Substitutions in a minibinder against endoribonuclease L-PSP

The target is endoribonuclease L-PSP from Actinomycetes.

Target sequence: MAGGSVFVKEIVRVPGLEETAEFGYSQCVRAGPLVFIAGQCGLNERHEVVSSDFLEQARTALDRVHAAVRAAGGTLGDIVAMTVFLTDTSLGRIFTALRREYFGGDFPASALIGVHSLMPTGAMIEIQAIAVLGASGQPNPTGGPNDCGRRGFRP

Starting binder sequence: MSERSPEAEALEREFEAIARELGAGPLEIAIFREIMEMPPISDEERRSDIAQLYELLRRRRAAR

Modelled complex:
């Protein structure tokens, strides 16, 4: 196979998320352009469920997924697939509304799935995701000055 | 096309009053807007979504 490369599995350390190797998994794994993000619940810095409030848990779970894709060198728009586990599917459309606000458009492929319980005590939601670096069509953060049009051009 | 029905206008006025009473923040206001923009399965389903949002707000207030 000429010029083919084998994607090397890389464990991505995600700042702000707990280390998980002692539990037999990684928070984030990259293989070439593919990024696999472990299921994220709404956990605080002490790795406890942030509250009994569904929206606070869901927002926090999304923020943790976003942190993981950023650590892998991607953007929110690079998320192409999302599997969402809920302990109460009557909140599924509330989550959908939150996700529409969070992403703004170009949404990932998705499933919302009801489950009996999740591993963290009190967890109401868990989000597993897959990203493809560069999938949003946005350039990766570039080495050149790309913030504002400071060469005399301003909107 | 999403058109504003008299029922949608009534729900929006109701939400404004309840949001003020229960202390809805920017996130909950945005969630309400998304519920109103999402294609309804039925008027009953939209009311159910909004009722769930109200219940979440009530629980938050009671926990303070």
């Amino acid at each position: 196979m000429a010029g083919g490369s084998v994607f090397v599995k890389e464990i991505v350390r995600v700042p702000g998320l707990e280390e998980t190797a002692e539990f037999g998994y990684s928070q984030c794994v990259r293989a070439g352009p593919l990024v696999f993000i472990a299921g994220q619940c709404g956990l605080n810095e002490r790795h406890e469920v942030v509250s009994s409030d569904f929206l606070e848990q869901a927002r926090t779970a999304l923020d943790r997924v976003h942190a993981a894709v950023r650590a892998a060198g991607g953007t929110l728009g690079d998320i192409v697939a999302m599997t969402v586990f809920l302990t109460d599917t009557s909140l599924g459309r509330i989550f959908t509304a939150l996700r529409r606000e969070y992403f703004g458009g170009d949404f990932p492929a998705s499933a919302l799935i009801g489950v009996h319980s999740l591993m963290p005590t009190g967890a109401m939601i868990e989000i597993q995701a897959i990203a493809v670096l560069g999938a949003s069509g946005q350039p990766n953060p570039t080495g050149g000055p790309n913030d504002c049009g400071r060469r005399g051009f301003r909107p | 096309m999403s058109e504003r029905s008299p029922e949608a206008e009534a729900l929006e006025r109701e939400f404004e009053a309840i949001a003020r009473e229960l202390g809805a923040g920017p996130l909950e206001i945005a969630i309400f807007r998304e519920i109103m923009e999402m294609p309804p399965i039925s008027d009953e389903e939209r009311r159910s979504d909004i009722a769930q949002l109200y219940e979440l707000l009530r629980r938050r207030r009671a926990a303070r």

All structures and effects reported here come from computational prediction of the complex, and none is measured.

1. The starting binder is the first template, the best design so far, and receives proline 39 to aspartate and aspartate 49 to tryptophan. Loop residue Pro39 grazes target Arg93, while Asp49 on helix 3 forms a salt bridge with it. The model predicts impaired binding. It cannot place the variant reliably, but losing the charge pair and adding a bulky ring are plausible causes.

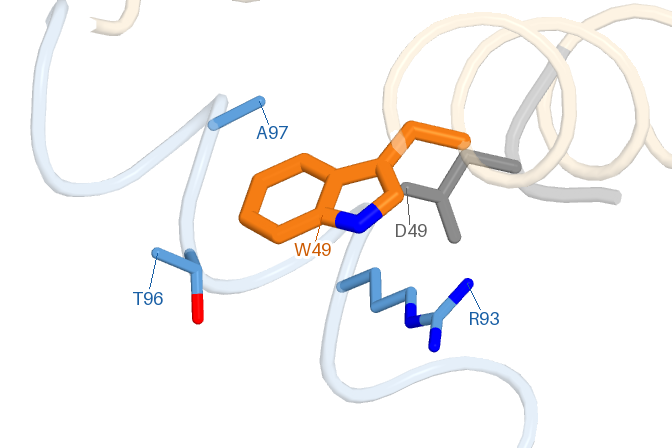
Aspartate 49 to tryptophan near target Arg93, Thr96 and Ala97, with the old side chain gray, the new one orange and target residues blue. Each close-up shows one of several predicted models, with close polar atoms joined by dashes; only those that persist from model to model count as bonds in the text.

2. The substitutions are isoleucine 35 to valine and arginine 60 to aspartate. Ile35 on helix 2 lightly touches target Ile94 and Ala97, and Arg60 on helix 3 pairs with target Asp53. This variant is expected to bind far less tightly than the template. Its placement is uncertain, though an acid facing target Asp53 would turn attraction into repulsion.

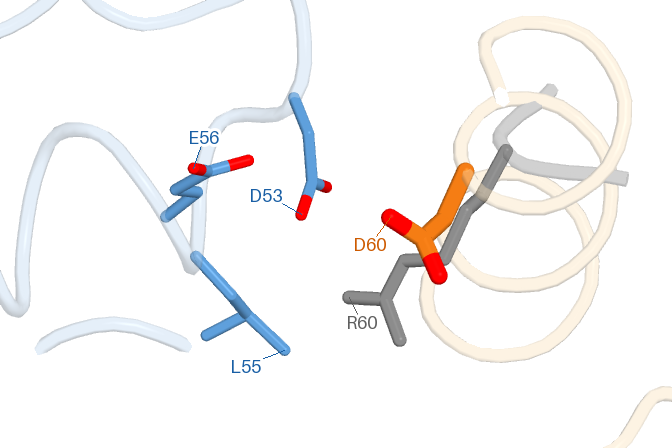
Arginine 60 to aspartate, with target Asp53, Leu55 and Glu56.

3. Glutamate 28 to asparagine accompanies isoleucine 41 to leucine. Glu28 on helix 2 skims target Leu55, and loop residue Ile41 skims target Arg93. The binder likely ranks below the template in predicted binding. No dependable complex emerges, and such faint original contacts do not explain the loss.

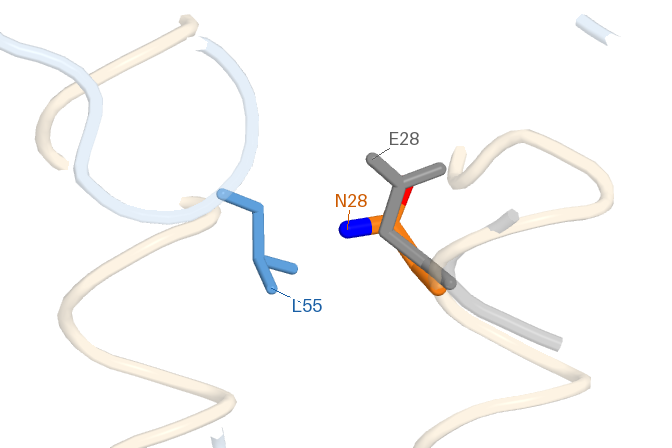
Glutamate 28 to asparagine, with target Leu55.

4. This step makes glutamate 34 to glutamine and glutamine 52 to arginine. Glu34 on helix 2 rests against target Ala97, Arg100 and Glu101, attracted by the arginine but close to the like-charged glutamate. Gln52 on helix 3 hydrogen-bonds to target Ser90 and lies against Leu91 and Ile94. Predicted binding improves, and the variant becomes the template. Gln34 hydrogen-bonds to both target Arg100 and Glu101, while Arg52 keeps its predecessor's contacts. A neutral amide may suit this mixed-charge patch, but either substitution could be responsible.

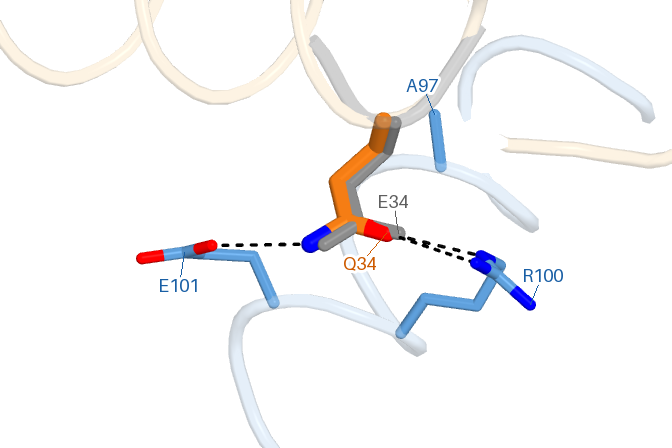
Glutamate 34 to glutamine, with target Ala97, Arg100 and Glu101.

5. The step combines glutamine 34 to glutamate, tyrosine 54 to histidine and leucine 56 to isoleucine. Gln34 bonds to target Arg100 and Glu101. On helix 3, Tyr54 has no lasting target contact, and Leu56 meets target Phe54, Leu55 and Leu91. The variant should bind about as well as the template, by prediction, and is not kept. Glu34 regains its salt bridge and its unfavorable acidic neighbor, His54 stays off the target, and Ile56 touches only target Leu55. The effects may be small or may cancel.

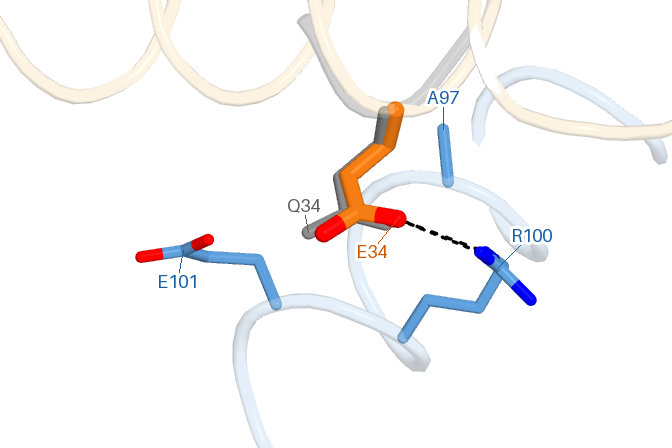
Glutamine 34 to glutamate, with target Ala97, Arg100 and Glu101.

6. Leucine enters through glutamate 28 to leucine, glutamate 37 to leucine and isoleucine 41 to leucine. The old residues only brush target Leu55, Arg100 and Arg93, respectively. The model ranks this binder below the template. Leu28 settles against target Leu55, but Leu37 and Leu41 make no stable contact. Binder Ile35 and Leu53 gain packing, while Leu56 loses target Phe54. Leucines left exposed may offset the new hydrophobic contacts.

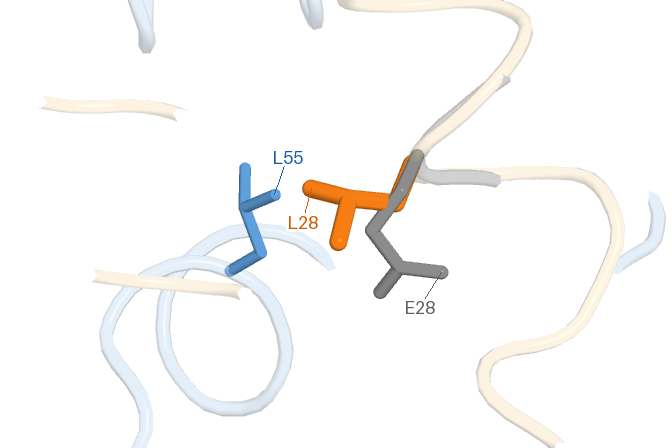
Glutamate 28 to leucine, with target Leu55.

7. Leucine 56 to isoleucine is paired with arginine 64 to lysine. Leu56 lies against target Phe54, Leu55 and Leu91, whereas terminal Arg64 has no consistent contact. The prediction is improved binding, and this becomes the template. Ile56 retains only target Leu55 and Lys64 stays free, but binder Arg52 now leans on target Ser90 and hydrogen-bonds to its backbone. Helix 3 may sit more favorably, although step 5 shows that Ile56 does not guarantee a gain.

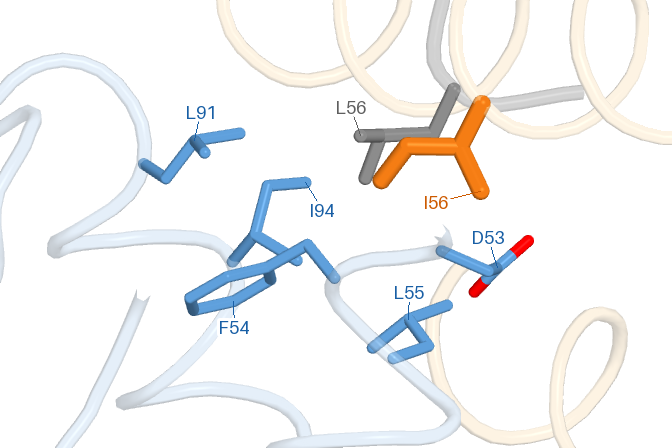
Leucine 56 to isoleucine, with target Asp53, Phe54, Leu55, Leu91 and Ile94.

8. The substitutions are alanine 30 to serine, glutamine 34 to arginine and arginine 60 to isoleucine. Ala30 on helix 2 abuts target Glu101, Gln34 bonds to target Arg100 and Glu101, and Arg60 pairs with target Asp53. The variant is expected to bind far less tightly than the template. The model finds no trustworthy arrangement. Ile60 cannot form the salt bridge, and Arg34 may repel target Arg100.

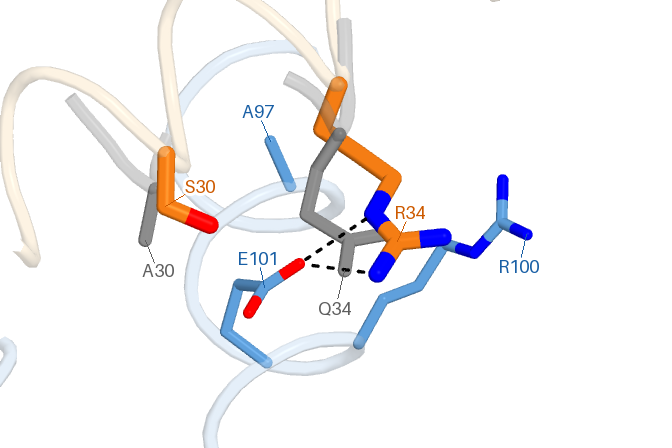
Glutamine 34 to arginine and alanine 30 to serine, with target Ala97, Arg100 and Glu101.

9. Glutamine 34 to glutamate is combined with tyrosine 54 to histidine. Gln34 bonds to target Arg100 and Glu101, and binder Tyr54 lies outside the interface. The binder likely falls below the template in predicted binding. Glu34 pairs with target Arg100 but sits near Glu101, and His54 makes no lasting contact. Here the salt bridge may not repay the repulsion and the lost hydrogen bonds.

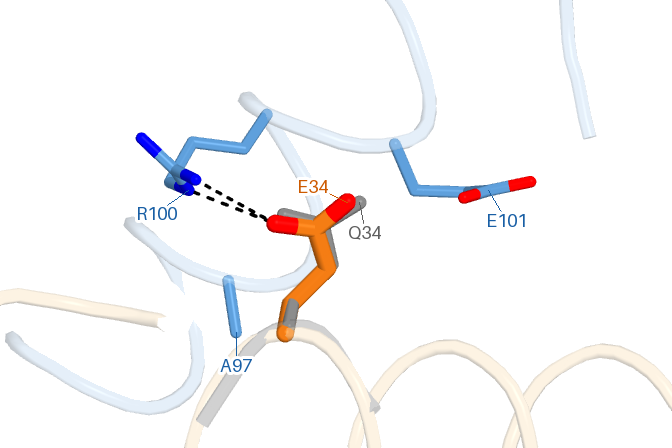
Glutamine 34 to glutamate, with target Ala97, Arg100 and Glu101.

10. This step makes glutamine 34 to glutamate, aspartate 49 to alanine and arginine 52 to leucine. Gln34 bonds to target Arg100 and Glu101, Asp49 pairs with target Arg93, and Arg52 bonds to target Ser90 while lying along Leu91 and Ile94. The model predicts severely impaired binding. Glu34 again sits between opposite charges. Ala49 touches target Arg93 without a salt bridge, and Leu52 touches target Ser90 and Leu91 without hydrogen bonds. Nonpolar contact seems a poor replacement for these polar links.

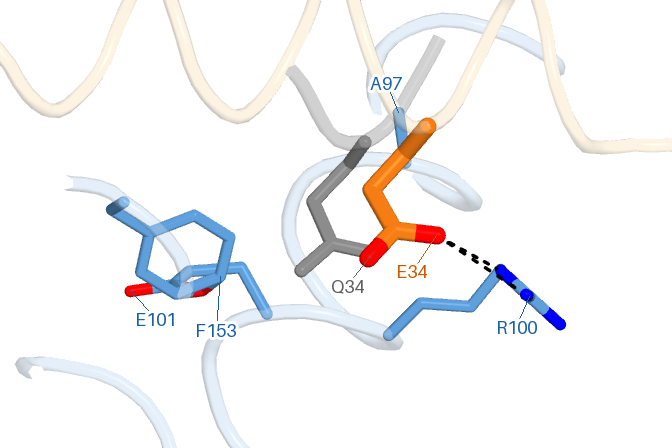
Glutamine 34 to glutamate, with target Ala97, Arg100, Glu101 and Phe153.

11. Aromatic rings arrive with glutamate 28 to phenylalanine, glutamine 34 to tyrosine and arginine 60 to tyrosine. Glu28 grazes target Leu55, Gln34 bonds to target Arg100 and Glu101, and Arg60 pairs with target Asp53. Modelled binding should be weaker than the template's. Phe28 meets target Leu55 and Tyr34 lies on target Thr96, Ala97 and Arg100, but Tyr60 hardly reaches target Asp53. Binder Ile31 and Met38 also lose packing. New contacts, including a salt bridge from Arg52 to target Asp88, apparently do not compensate.

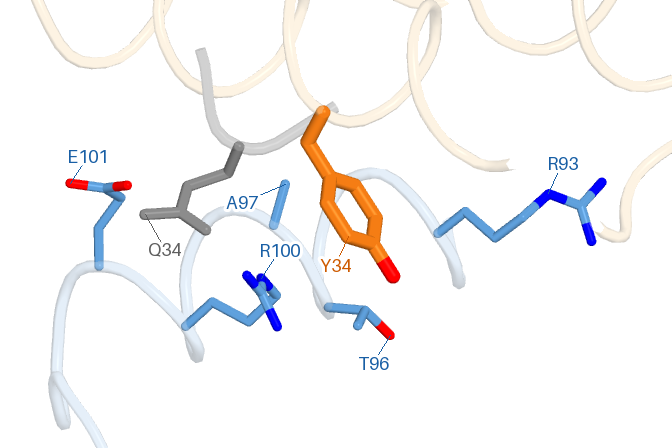
Glutamine 34 to tyrosine, with target Arg93, Thr96, Ala97, Arg100 and Glu101.

12. Helix 2 receives leucine 27 to valine and glutamate 37 to methionine. Leu27 lightly touches target Arg59 and Leu98, and Glu37 lightly touches target Arg100. The model places this binder far below the template. The new residues keep the same faint contacts, while binder Arg52 loses its packing and backbone bond with target Ser90. These changes do not readily explain so large a drop.

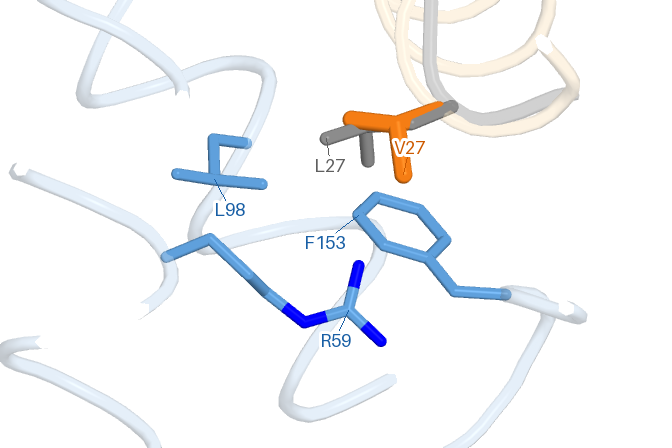
Leucine 27 to valine, with target Arg59, Leu98 and Phe153.

13. The step combines glutamine 34 to phenylalanine, aspartate 49 to glutamate and arginine 52 to histidine. The old residues make polar links to target Arg100 and Glu101, to Arg93, and to Ser90, respectively. Predicted binding is greatly impaired. Glu49 preserves the salt bridge, but Phe34 lies on target Thr96, Ala97 and Arg100 without hydrogen bonds, and His52 merely touches target Ser90. Binder Ile31 and Met38 lose the same contacts as in step 11, suggesting that a ring at 34 disturbs its neighbors.

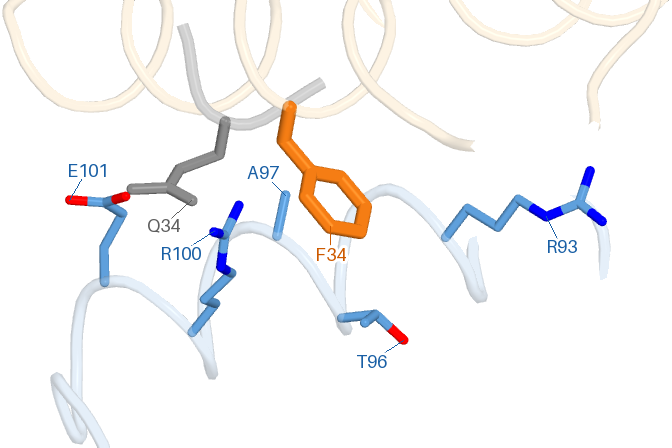
Glutamine 34 to phenylalanine, with target Arg93, Thr96, Ala97, Arg100 and Glu101.

14. Alanine 30 to glutamate accompanies arginine 60 to methionine. Ala30 sits against target Glu101, and Arg60 pairs with target Asp53. The variant is expected to bind much less tightly than the template. Its position on the target is unresolved. Glu30 would put acid against acid, and Met60 offers length without charge, so both could contribute.

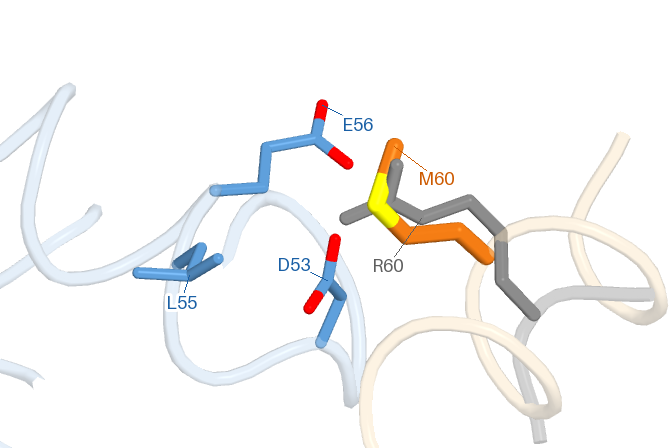
Arginine 60 to methionine, with target Asp53, Leu55 and Glu56.

15. The substitutions are glutamate 3 to tyrosine, glutamine 34 to alanine and isoleucine 56 to leucine. Glu3 is off the interface, Gln34 bonds to target Arg100 and Glu101, and Ile56 meets target Leu55. The binder likely ranks far below the template in predicted binding. Tyr3 stays free, and Ala34 keeps only contact with target Ala97 and a backbone hydrogen bond to target Arg100. Leu56 spreads over target Phe54, Leu55, Leu91 and Ile94, while binder Arg52 trades its Ser90 backbone bond for target Asp88. Broader packing may not make up for the missing polar side chain at 34.

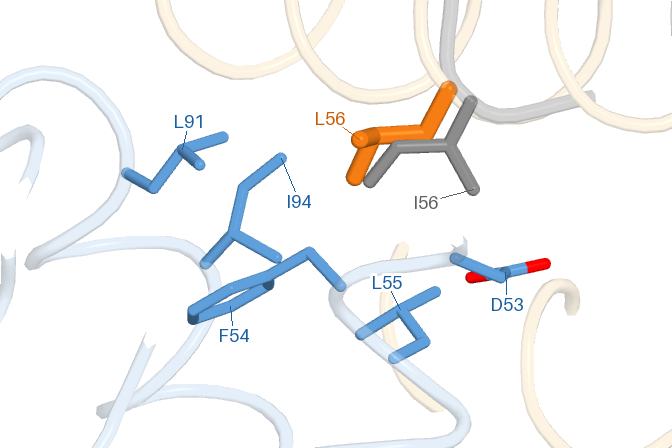
Isoleucine 56 to leucine, with target Asp53, Phe54, Leu55, Leu91 and Ile94.

16. Glutamate 9 to aspartate is paired with glutamine 34 to glutamate. Glu9 on helix 1 has no stable target contact, and Gln34 bonds to target Arg100 and Glu101. The model predicts impaired binding. Asp9 remains off the target, and Glu34 again pairs with target Arg100 beside Glu101. Together with step 9, this suggests that the template prefers glutamine, although aspartate could also weaken helix 1.

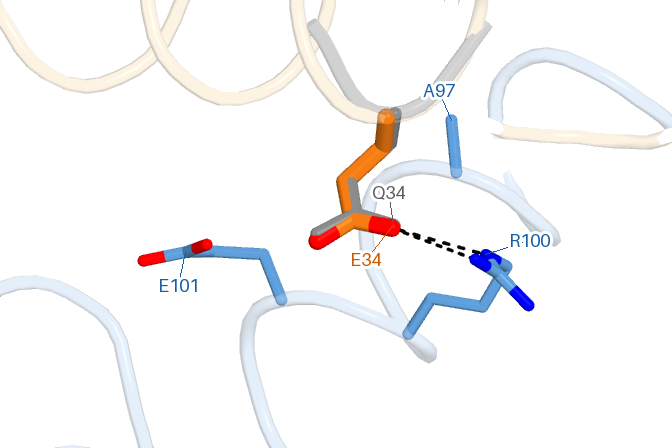
Glutamine 34 to glutamate, with target Ala97, Arg100 and Glu101.

17. This step makes glutamine 34 to glutamate, proline 40 to glycine and tyrosine 54 to histidine. Gln34 bonds to target Arg100 and Glu101, loop residue Pro40 grazes target Arg93, and Tyr54 makes no lasting contact. The variant is expected to bind more tightly and becomes the template. Glu34 has its usual charged neighbors, and neither Gly40 nor His54 holds the target. Binder Glu45 now reaches target Arg93, and Arg52 exchanges its Ser90 backbone bond for a salt bridge to target Asp88, while Met38 loses some packing. Only Gly40 separates this variant from step 9, so it accounts for the difference, perhaps by loosening the loop and letting helix 3 resettle.

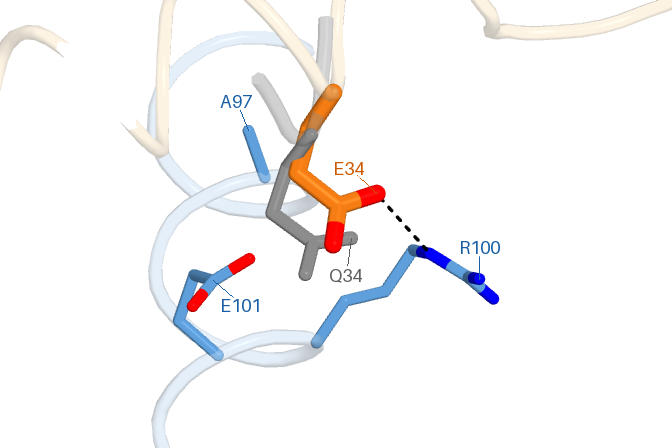
Glutamine 34 to glutamate, with target Ala97, Arg100 and Glu101.

18. Helix 3 receives glutamate 45 to aspartate and aspartate 49 to threonine. Both old residues lie against target Arg93, with Asp49 forming the salt bridge. The model ranks this binder far below the template. Asp45 takes over the bridge, Thr49 touches target Arg93 and Ile94, and binder Leu27 loses target Leu98. A charge pair from position 45 may not replace one from 49.

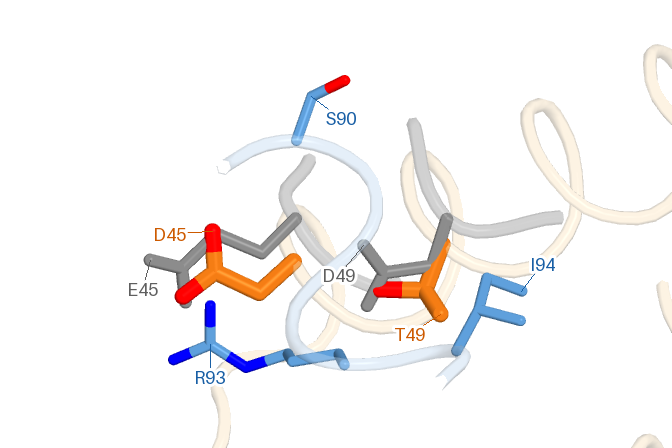
Aspartate 49 to threonine and glutamate 45 to aspartate, with target Ser90, Arg93 and Ile94.

The best design comes from step 17. It is predicted to bind far better than the start, with a confidently modelled interface. It carries Gly40, Arg52, His54, Ile56 and Lys64, and position 34 is back to glutamate.

Final binder sequence: MSERSPEAEALEREFEAIARELGAGPLEIAIFREIMEMPGISDEERRSDIARLHEILRRRRAAK

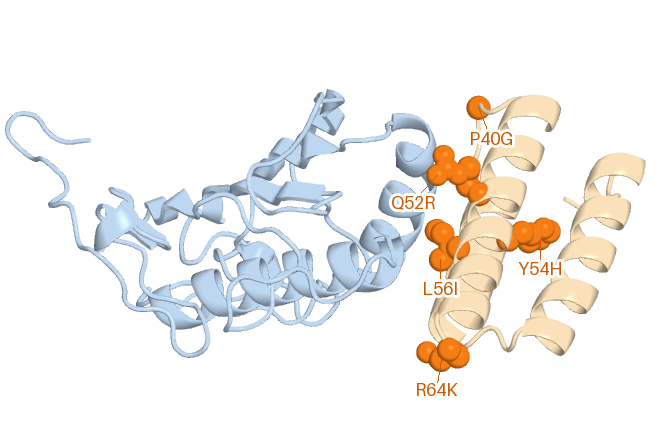
The final complex, with the target pale blue, the binder pale orange and side chains that differ from the start as orange spheres.

The predictions favor a hydrophobic core flanked by matched charges. Binder Leu27, Ile31, Ile35 and Ile56 cover target Phe54, Leu55, Ile94, Ala97 and Leu98, while Met38, Ile41 and Glu45 gather around target Arg93. Binder Asp49 pairs with that arginine, Arg60 with target Asp53, and Arg52 with target Asp88 while bonding to Ser90. Every variant that replaces Asp49, Arg52 or Arg60 is predicted to bind worse, though each carries other substitutions too.

Facing target Arg100 and Glu101, the predictions favor a small alanine at binder position 30 and glutamine or glutamate at 34, with glutamate faring best alongside glycine at 40. They disfavor rings, arginine or alanine at 34, an acid at 60, and trading polar links for extra hydrophobic contact.